Engineer: The target is a hemerythrin domain-containing protein from Betaproteobacteria: MRPLLQPVAPSIDDPIELLQACHDKVRRFAGLTLRLRAHLAERGPDAEAQEAARSILRYFDMAAPLHHDDEDRDLFPALRSLAQPELTNCIDELQAQHESLGHLWQALRPWLSATAEGQACPPPAEVDEFAVAYPAHAAREEAEIYPAAAQLSAAQLRQISDAMVRRRTPD

The starting antibody Fv, with heavy (HC) and light (LC) chains, is: VH: QVQLVQSGAEVKKPGASVKVSCKAFGYTFIFFLIHWVRQAPGQGLEWVGWIHPLLGETKYAQKFQGRVTMTRDTSISTAYMELSRLRSDDTAVYYCARGPFKKASARLDVWGQGTMVTVSS VL: DIQMTQSPSSVSASVGDRVTIACRASQDVSNNLNWYQQRPGKAPQLLIYAAKYLKSGVPSRFSGSGSGTDFTLTINSLQPEDFATYYCQQMYESPYTFGGGTKLEIK

Predicted starting complex, target first:
Amino acid sequence: MRPLLQPVAPSIDDPIELLQACHDKVRRFAGLTLRLRAHLAERGPDAEAQEAARSILRYFDMAAPLHHDDEDRDLFPALRSLAQPELTNCIDELQAQHESLGHLWQALRPWLSATAEGQACPPPAEVDEFAVAYPAHAAREEAEIYPAAAQLSAAQLRQISDAMVRRRTPD
Amino acid sequence: QVQLVQSGAEVKKPGASVKVSCKAFGYTFIFFLIHWVRQAPGQGLEWVGWIHPLLGETKYAQKFQGRVTMTRDTSISTAYMELSRLRSDDTAVYYCARGPFKKASARLDVWGQGTMVTVSS
Amino acid sequence: DIQMTQSPSSVSASVGDRVTIACRASQDVSNNLNWYQQRPGKAPQLLIYAAKYLKSGVPSRFSGSGSGTDFTLTINSLQPEDFATYYCQQMYESPYTFGGGTKLEIK
Repeated sequence: MRPLLQPVAPSIDDPIELLQACHDKVRRFAGLTLRLRAHLAERGPDAEAQEAARSILRYFDMAAPLHHDDEDRDLFPALRSLAQPELTNCIDELQAQHESLGHLWQALRPWLSATAEGQACPPPAEVDEFAVAYPAHAAREEAEIYPAAAQLSAAQLRQISDAMVRRRTPD
Repeated sequence: QVQLVQSGAEVKKPGASVKVSCKAFGYTFIFFLIHWVRQAPGQGLEWVGWIHPLLGETKYAQKFQGRVTMTRDTSISTAYMELSRLRSDDTAVYYCARGPFKKASARLDVWGQGTMVTVSS
Repeated sequence: DIQMTQSPSSVSASVGDRVTIACRASQDVSNNLNWYQQRPGKAPQLLIYAAKYLKSGVPSRFSGSGSGTDFTLTINSLQPEDFATYYCQQMYESPYTFGGGTKLEIK
């Protein structure tokens, strides 16, 4: 499967499958923040730590916001149109979680930027919450939200796919 | 197994302070508000306030403003409520309860078991 | 503050009966009205949120209705476990006030 950030020909065949695949990367990079902290405590900001910090920054600065926009701007409005109160409540909660995750990311970002440049920087306390909260958020979407996409029409799914392509296409 | 587990009963004298703890299990602590609600013996329920566990922001009922302080420690998924300058009419069971952030579906969906605080001379 | 008035303050009923409990807000609270059940010696438990939606796992014999200022909790075909105190609560604006409670007792 191609990386989500590559600007290639529009070929998103299943937008839900693509959204689910992003969650594998979320889990991997969120877990890497914990391993990076442990590495820094033992070895300092060596070349291995710098590359890890850069990869975490690339993912959460670039790919994660696109993923949240795919949900907030396209998937969730389509699912709200189903007018199911429990689903709508769950969507409200998950959208609020996007804001909370953004706050956590902004707390981590200076530490990762300094690490990427080989500078010693104390890790923020928020690393623990970030590494737990992001996977928990993703798991809830997979369990409670994405299955409801089976109720969307082909036209709605195509609109979501088109929006995902447009969002990643340079002007 | 979402649950909230509170600290044990307290007996205090008037003028003292009490700090009640509320530990969260089975969910991501920073994604929900923690509310505090009290119930005097034989009486109804009274909302005290809430804390936003990620941001540390609080909201208190005006009746308690200046006497209540709500805090948390996210590293152990625990919220606290401290009530100072205790009076005999503060004798109550104090509950913590979880609620979503959004007002559109505001509710208290999980409750702690309660902490009895007795204020007597 | 928004005042929440419940009526009646107590009800005596038999297993199998249908019971209604009223809750009135002193101002419009839209649909931001919840119902809780409290069994003796226990913490309250959420039954209904947003006036009419059952919390997951709550039996379908419970139902809620109303909007604005007047709300009703209905219990169809009472069961032995339903004898408890019931509270409404508005969460439209702080402070999030509760009704005075309705004690449902076995006859």

Where do they meet?

Analyst: On a helical surface. Target Asp92, Glu93 and Glu99 form an acidic stretch by HC CDR3, while target Leu101, Leu104 and Ala133 offer nonpolar surface to HC CDR1 and CDR2. The LC reaches target Pro85 and Asn89. Numbering is sequential along each chain, not by an antibody scheme. All structures and effects here come from a structural model, so they are plausible predictions without experimental confirmation.

Engineer: What happens with HC threonine 28 to asparagine, phenylalanine 31 to tyrosine and leucine 55 to glycine?

Analyst: HC Thr28 touches target Ala133, HC Leu55 meets target His103, and HC Phe31 nestles among target Gln97, Ser100, Leu101, Ala133 and His137. This mutant is predicted to bind more weakly than the start. It has no reliable pose, so a crowding hydroxyl at 31 or lost packing at 55 are only possibilities.

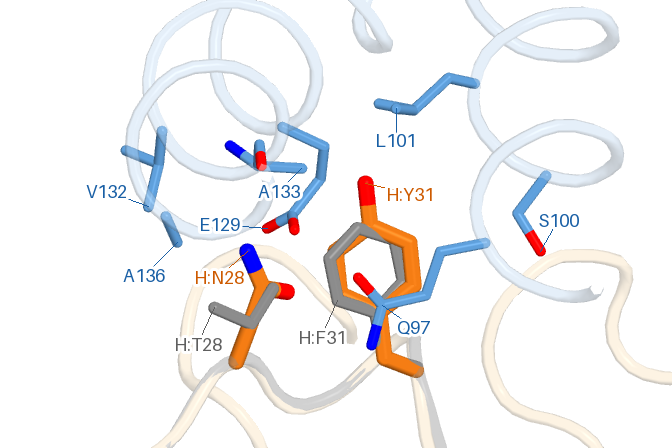
HC phenylalanine 31 to tyrosine and threonine 28 to asparagine are overlaid on the earlier pose near target Leu101 and Ala133, with old side chains gray, new ones orange and target residues blue. The close-ups each come from a single predicted structure, whose polar contacts are dashed; the description keeps to bonds found in a majority of the models.

Engineer: And HC isoleucine 30 to lysine, phenylalanine 32 to lysine and lysine 102 to tryptophan?

Analyst: HC Ile30 rests against target Leu104 and Glu129, HC Phe32 grazes target Glu93 and Arg140, and HC Lys102 lies along target Asp92 and Ala96. The combination is expected to hurt. Its contacts are uncertain, though two new charges may suit the largely nonpolar CDR1 poorly.

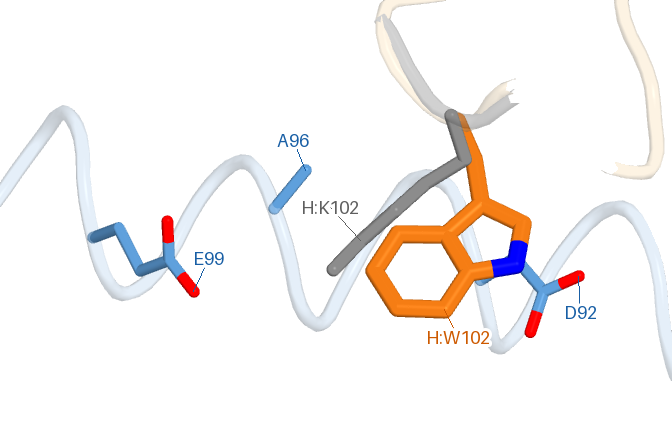
HC lysine 102 to tryptophan is overlaid on the earlier pose beside target Asp92, Ala96 and Glu99.

Engineer: What about HC lysine 102 to glycine alone?

Analyst: That removes the side chain lying against target Asp92 and Ala96. The mutant is less likely to bind, by the model, and cannot be placed with confidence. Glycine probably sacrifices both packing and a positive charge suited to the acidic stretch.

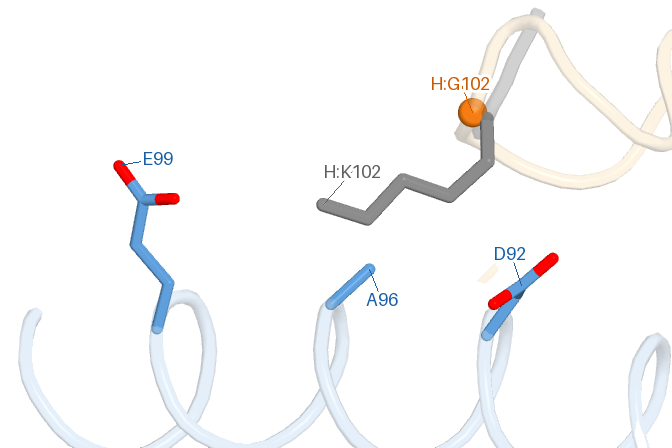
HC lysine 102 to glycine appears with target Asp92, Ala96 and Glu99.

Engineer: Take HC leucine 54 to isoleucine and phenylalanine 101 to histidine, with LC tyrosine 49 to valine.

Analyst: HC Leu54 covers target Ser100 and Leu104, HC Phe101 touches target Ala96, and LC Tyr49, in the framework, hydrogen-bonds to target Asn89. The modelled interface deteriorates, leaving no dependable arrangement. Valine cannot make that hydrogen bond, but its share of the blame is unknown.

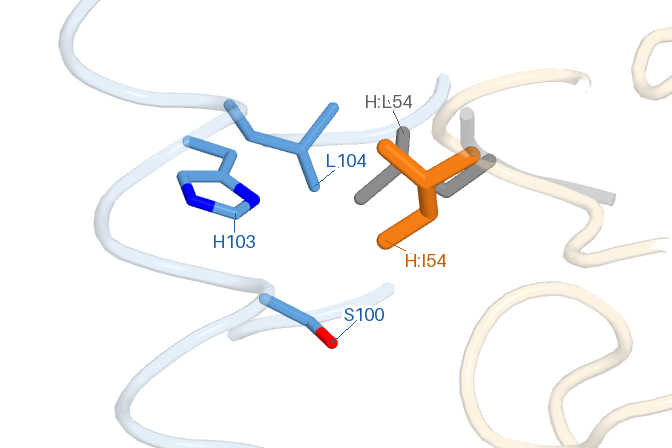
HC leucine 54 to isoleucine is shown with target Ser100, His103 and Leu104.

Engineer: How does HC serine 105 to aspartate fare?

Analyst: This CDR3 serine sits against target Asn89. The mutant is a poorer predicted binder, and its placement is unclear. A likely reason is repulsion between the added carboxylate and target Asp92 and Glu93.

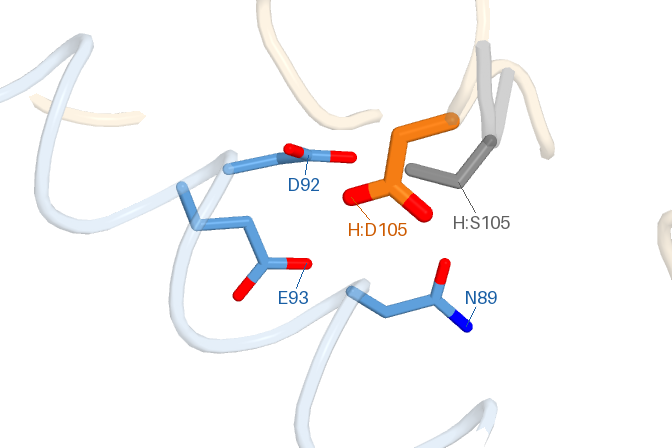
HC serine 105 to aspartate is superimposed on the earlier pose near target Asn89, Asp92 and Glu93.

Engineer: And HC proline 100 to glycine?

Analyst: The proline, early in CDR3, contacts target Glu93. Weaker binding is predicted, with no trustworthy contacts to inspect. Proline restricts the backbone whereas glycine frees it, so the loop may hold its shape less well.

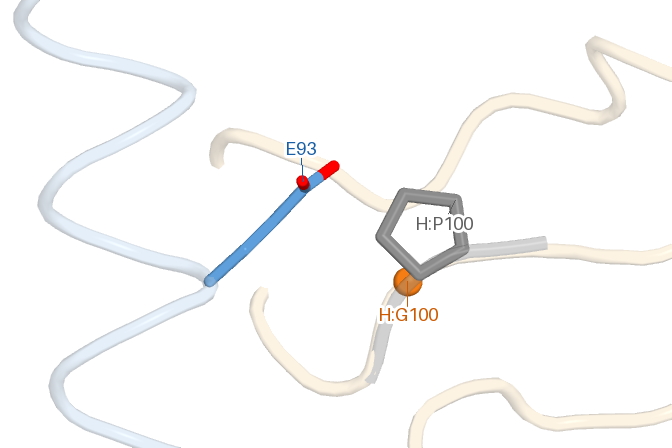
HC proline 100 to glycine is drawn beside target Glu93.

Engineer: What of HC lysine 102 to phenylalanine and serine 105 to threonine, plus LC tyrosine 53 to leucine?

Analyst: The lysine meets target Asp92 and Ala96, the serine target Asn89, and the tyrosine, in LC CDR2, target Pro85. By the model, binding becomes less likely. The geometry is unresolved, but losing the charge or the ring against proline could contribute.

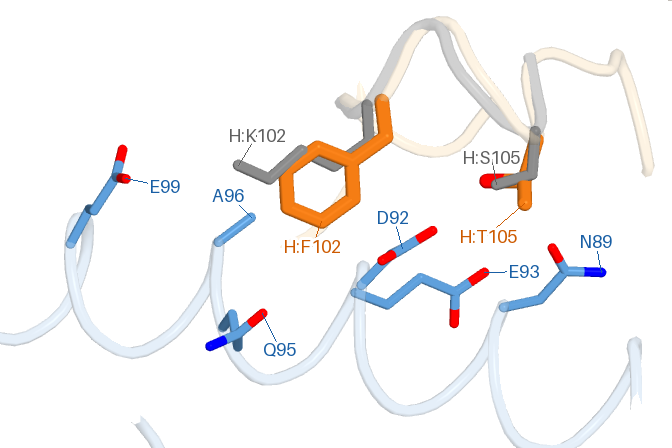
HC lysine 102 to phenylalanine and serine 105 to threonine are laid onto the earlier pose near target Asn89, Asp92 and Ala96.

Engineer: Consider HC threonine 28 to leucine, isoleucine 30 to histidine and phenylalanine 31 to leucine.

Analyst: Between them, these CDR1 residues cover the patch around target Leu101, Leu104 and Ala133. Together the substitutions are expected to hurt, and no convincing pose emerges. Leucine is still nonpolar, so shape may matter here, although the more polar histidine could equally be responsible.

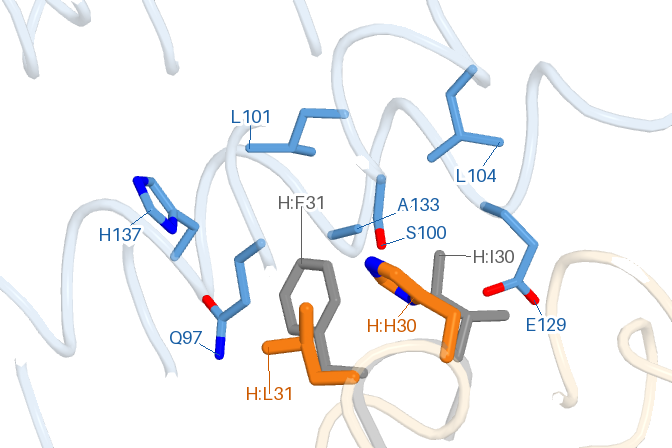
HC phenylalanine 31 to leucine and isoleucine 30 to histidine are overlaid on the earlier pose by target Leu101, Leu104 and Ala133.

Engineer: And HC leucine 54 to tyrosine, lysine 102 to tyrosine and arginine 107 to histidine?

Analyst: The leucine contacts target Ser100 and Leu104, the lysine target Asp92 and Ala96, and the arginine forms a salt bridge with target Glu93. This makes a poorer predicted binder, with uncertain docking. Removing two positive charges opposite an acidic surface is a plausible cause.

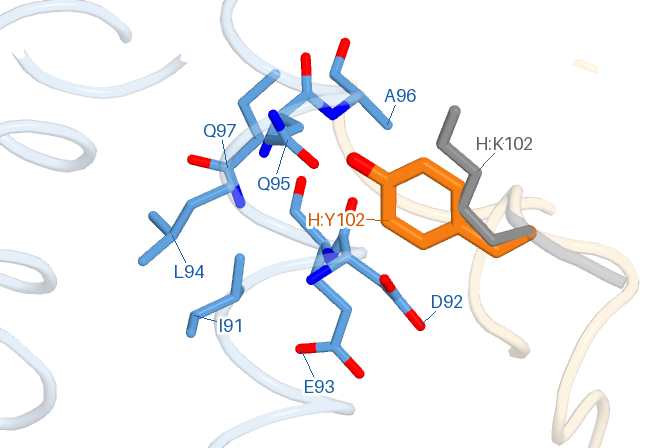
HC lysine 102 to tyrosine is superimposed on the earlier pose beside target Asp92, Glu93 and Ala96.

Engineer: What does HC phenylalanine 31 to lysine do?

Analyst: It replaces the ring seated among target Gln97, Ser100, Leu101, Ala133 and His137. The mutant is predicted to bind more weakly. Its contacts cannot be assigned, but a flexible, charged chain probably fills that partly nonpolar site badly.

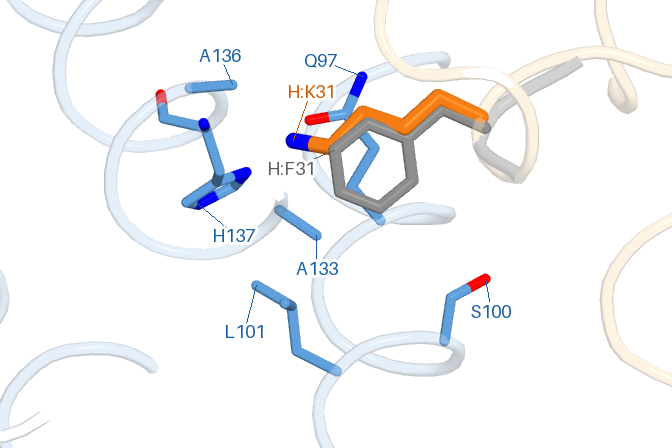
HC phenylalanine 31 to lysine is laid onto the earlier pose among target Gln97, Leu101 and His137.

Engineer: And HC phenylalanine 31 to proline?

Analyst: The same ring goes, with its reach from target Gln97 to His137. The modelled interface deteriorates, and the pose is unsettled. Proline is much shorter and may also bend CDR1. Taken with lysine, it suggests that this site prefers a broad hydrophobic ring.

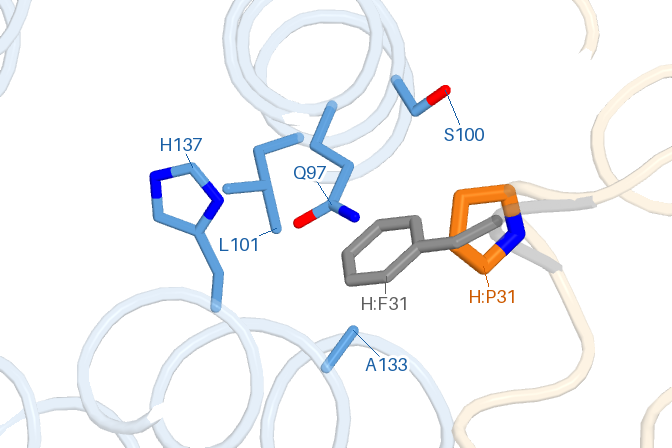
HC phenylalanine 31 to proline is overlaid on the earlier pose among target Gln97, Leu101 and His137.

Engineer: What about HC lysine 102 to tryptophan by itself?

Analyst: Again the original contacts are target Asp92 and Ala96. The substitution is expected to hurt and yields no credible placement. Since both tiny glycine and bulky tryptophan lose ground alone, the missing charge seems a better explanation than size.

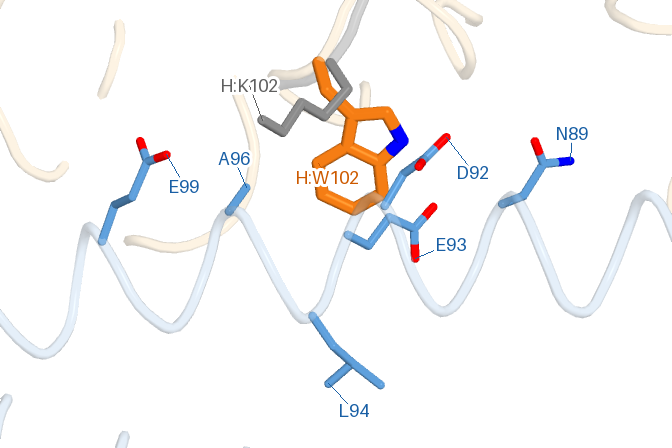
HC lysine 102 to tryptophan is superimposed on the earlier pose near target Asp92, Ala96 and Glu99.

Engineer: How about HC leucine 55 to histidine and lysine 102 to tyrosine, with LC tyrosine 53 to valine?

Analyst: The leucine leans on target His103, the lysine on target Asp92 and Ala96, and the LC tyrosine on target Pro85. The model makes this mutant less likely to bind, so the start remains the best design so far. No firm contacts emerge, and the lost lysine may be only part of the cause.

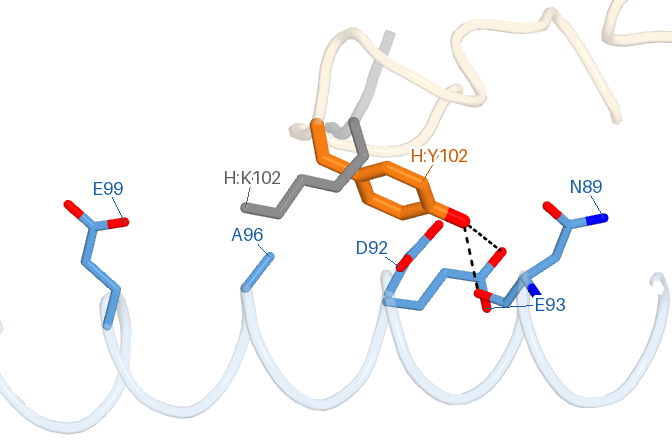
HC lysine 102 to tyrosine appears with target Asp92, Ala96 and Glu99.

Engineer: And HC phenylalanine 32 to tyrosine?

Analyst: This CDR1 ring only brushes target Glu93 and Arg140. The mutant is predicted to bind more tightly and becomes the best design so far. HC Tyr32 hydrogen-bonds to both residues and also presses against the glutamate. The added hydroxyl probably lets a ring that is already nearby engage two polar partners.

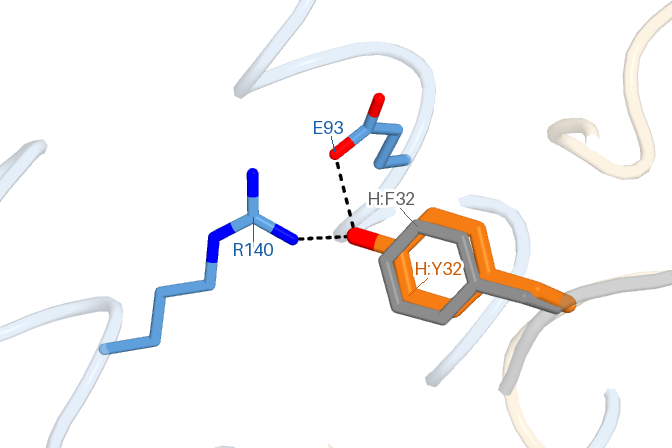
HC phenylalanine 32 to tyrosine is shown with target Glu93 and Arg140.

Engineer: On that background, what about HC threonine 28 to tryptophan and phenylalanine 31 to glutamine, plus LC tyrosine 53 to leucine?

Analyst: The threonine touches target Ala133, the phenylalanine the site around target Leu101, and the LC tyrosine target Pro85. This is a far poorer predicted binder than the best design so far, and it is dropped. It lacks a reliable pose. Losing the HC Phe31 ring is a likely contributor, given the single substitutions there.

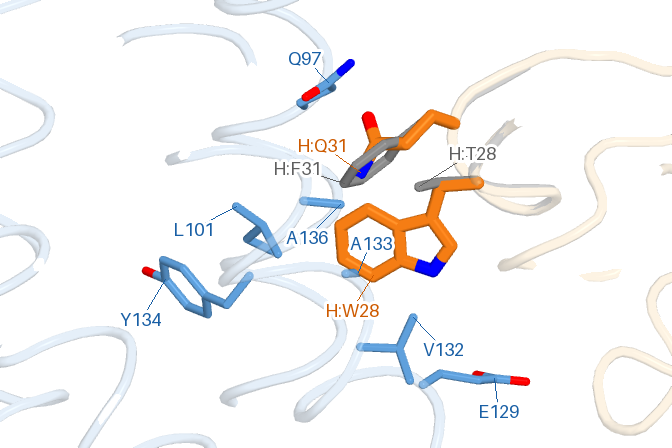
HC phenylalanine 31 to glutamine and threonine 28 to tryptophan are laid onto the earlier pose near target Leu101 and Ala133.

Engineer: What happens with HC phenylalanine 101 to leucine?

Analyst: The CDR3 ring rests on target Ala96. The modelled interface improves, so leucine joins HC Tyr32 in the best design so far. It keeps the alanine contact, while neighboring HC Lys102 gains a salt bridge with target Glu99. The smaller side chain may let the loop settle where that pairing is possible.

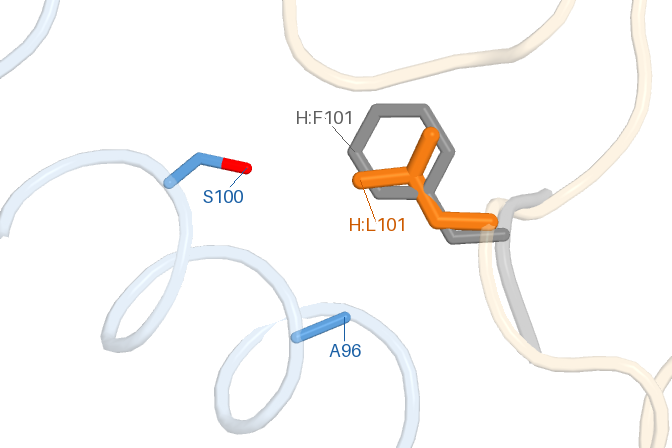
HC phenylalanine 101 to leucine is drawn with target Ala96 and Ser100.

Engineer: And HC threonine 28 to valine and leucine 101 to valine, with LC asparagine 32 to lysine?

Analyst: HC Thr28 touches target Ala133 and HC Leu101 target Ala96, while LC Asn32, in CDR1, has no consistent partner on the target. Tighter binding is predicted, and all three are kept. HC Val28 still meets target Ala133, and HC Leu54 gains contact with target His103, but neither HC Val101 nor LC Lys32 touches the target steadily. Valine may suit the alanine by exchanging a hydroxyl for a methyl, though the contacts do not settle which substitution helps.

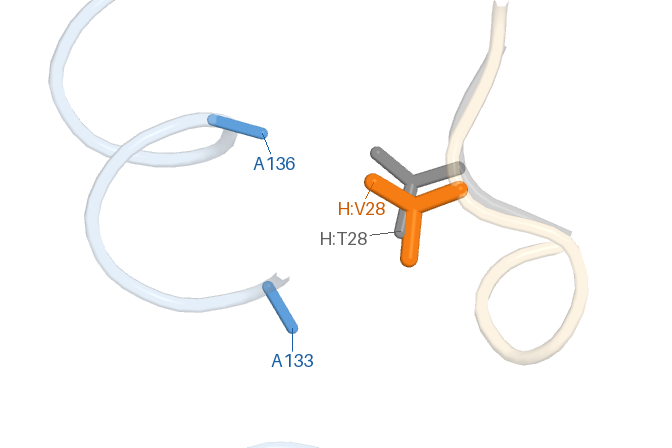
HC threonine 28 to valine appears beside target Ala133 and Ala136.

Engineer: Which design is best overall?

Analyst: The one carrying HC Val28, Tyr32 and Val101 with LC Lys32. It is a far better predicted binder than the start, though confidence in its interface is moderate. Its sequence is: VH: QVQLVQSGAEVKKPGASVKVSCKAFGYVFIFYLIHWVRQAPGQGLEWVGWIHPLLGETKYAQKFQGRVTMTRDTSISTAYMELSRLRSDDTAVYYCARGPVKKASARLDVWGQGTMVTVSS VL: DIQMTQSPSSVSASVGDRVTIACRASQDVSNKLNWYQQRPGKAPQLLIYAAKYLKSGVPSRFSGSGSGTDFTLTINSLQPEDFATYYCQQMYESPYTFGGGTKLEIK

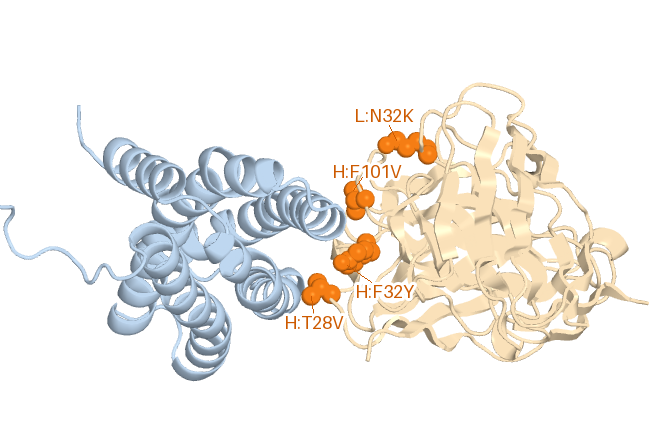
The whole final complex shows the target in pale blue and the binder in pale orange, with side chains that differ from the start as orange spheres.

Engineer: What does this target want from a binder?

Analyst: The predictions favor a nonpolar patch beside a positively charged loop. The patch centers on HC Phe31, supported by HC Val28 against target Ala133 and by HC Ile30, Leu54 and Leu55 around target His103 and Leu104. At HC 32 they favor tyrosine, which hydrogen-bonds to target Glu93 and Arg140.

In HC CDR3, they favor Lys102 and Arg107, paired with target Glu99 and Glu93 respectively, along with proline at HC 100 and an aliphatic residue at HC 101. Hydroxyl-bearing residues add hydrogen bonds in the final model: HC Ser105 to target Asp92, framework HC Thr74 to target Glu129, and LC Tyr49 to target Glu86 and Asn89.

The clearest things to avoid are lysine or proline at HC 31, glycine at HC 100, loss of the lysine at HC 102, and aspartate at HC 105. Support for keeping HC Ile30, Leu54, Leu55 and Arg107, or LC Tyr49 and Tyr53, is less direct, because they change only in combinations.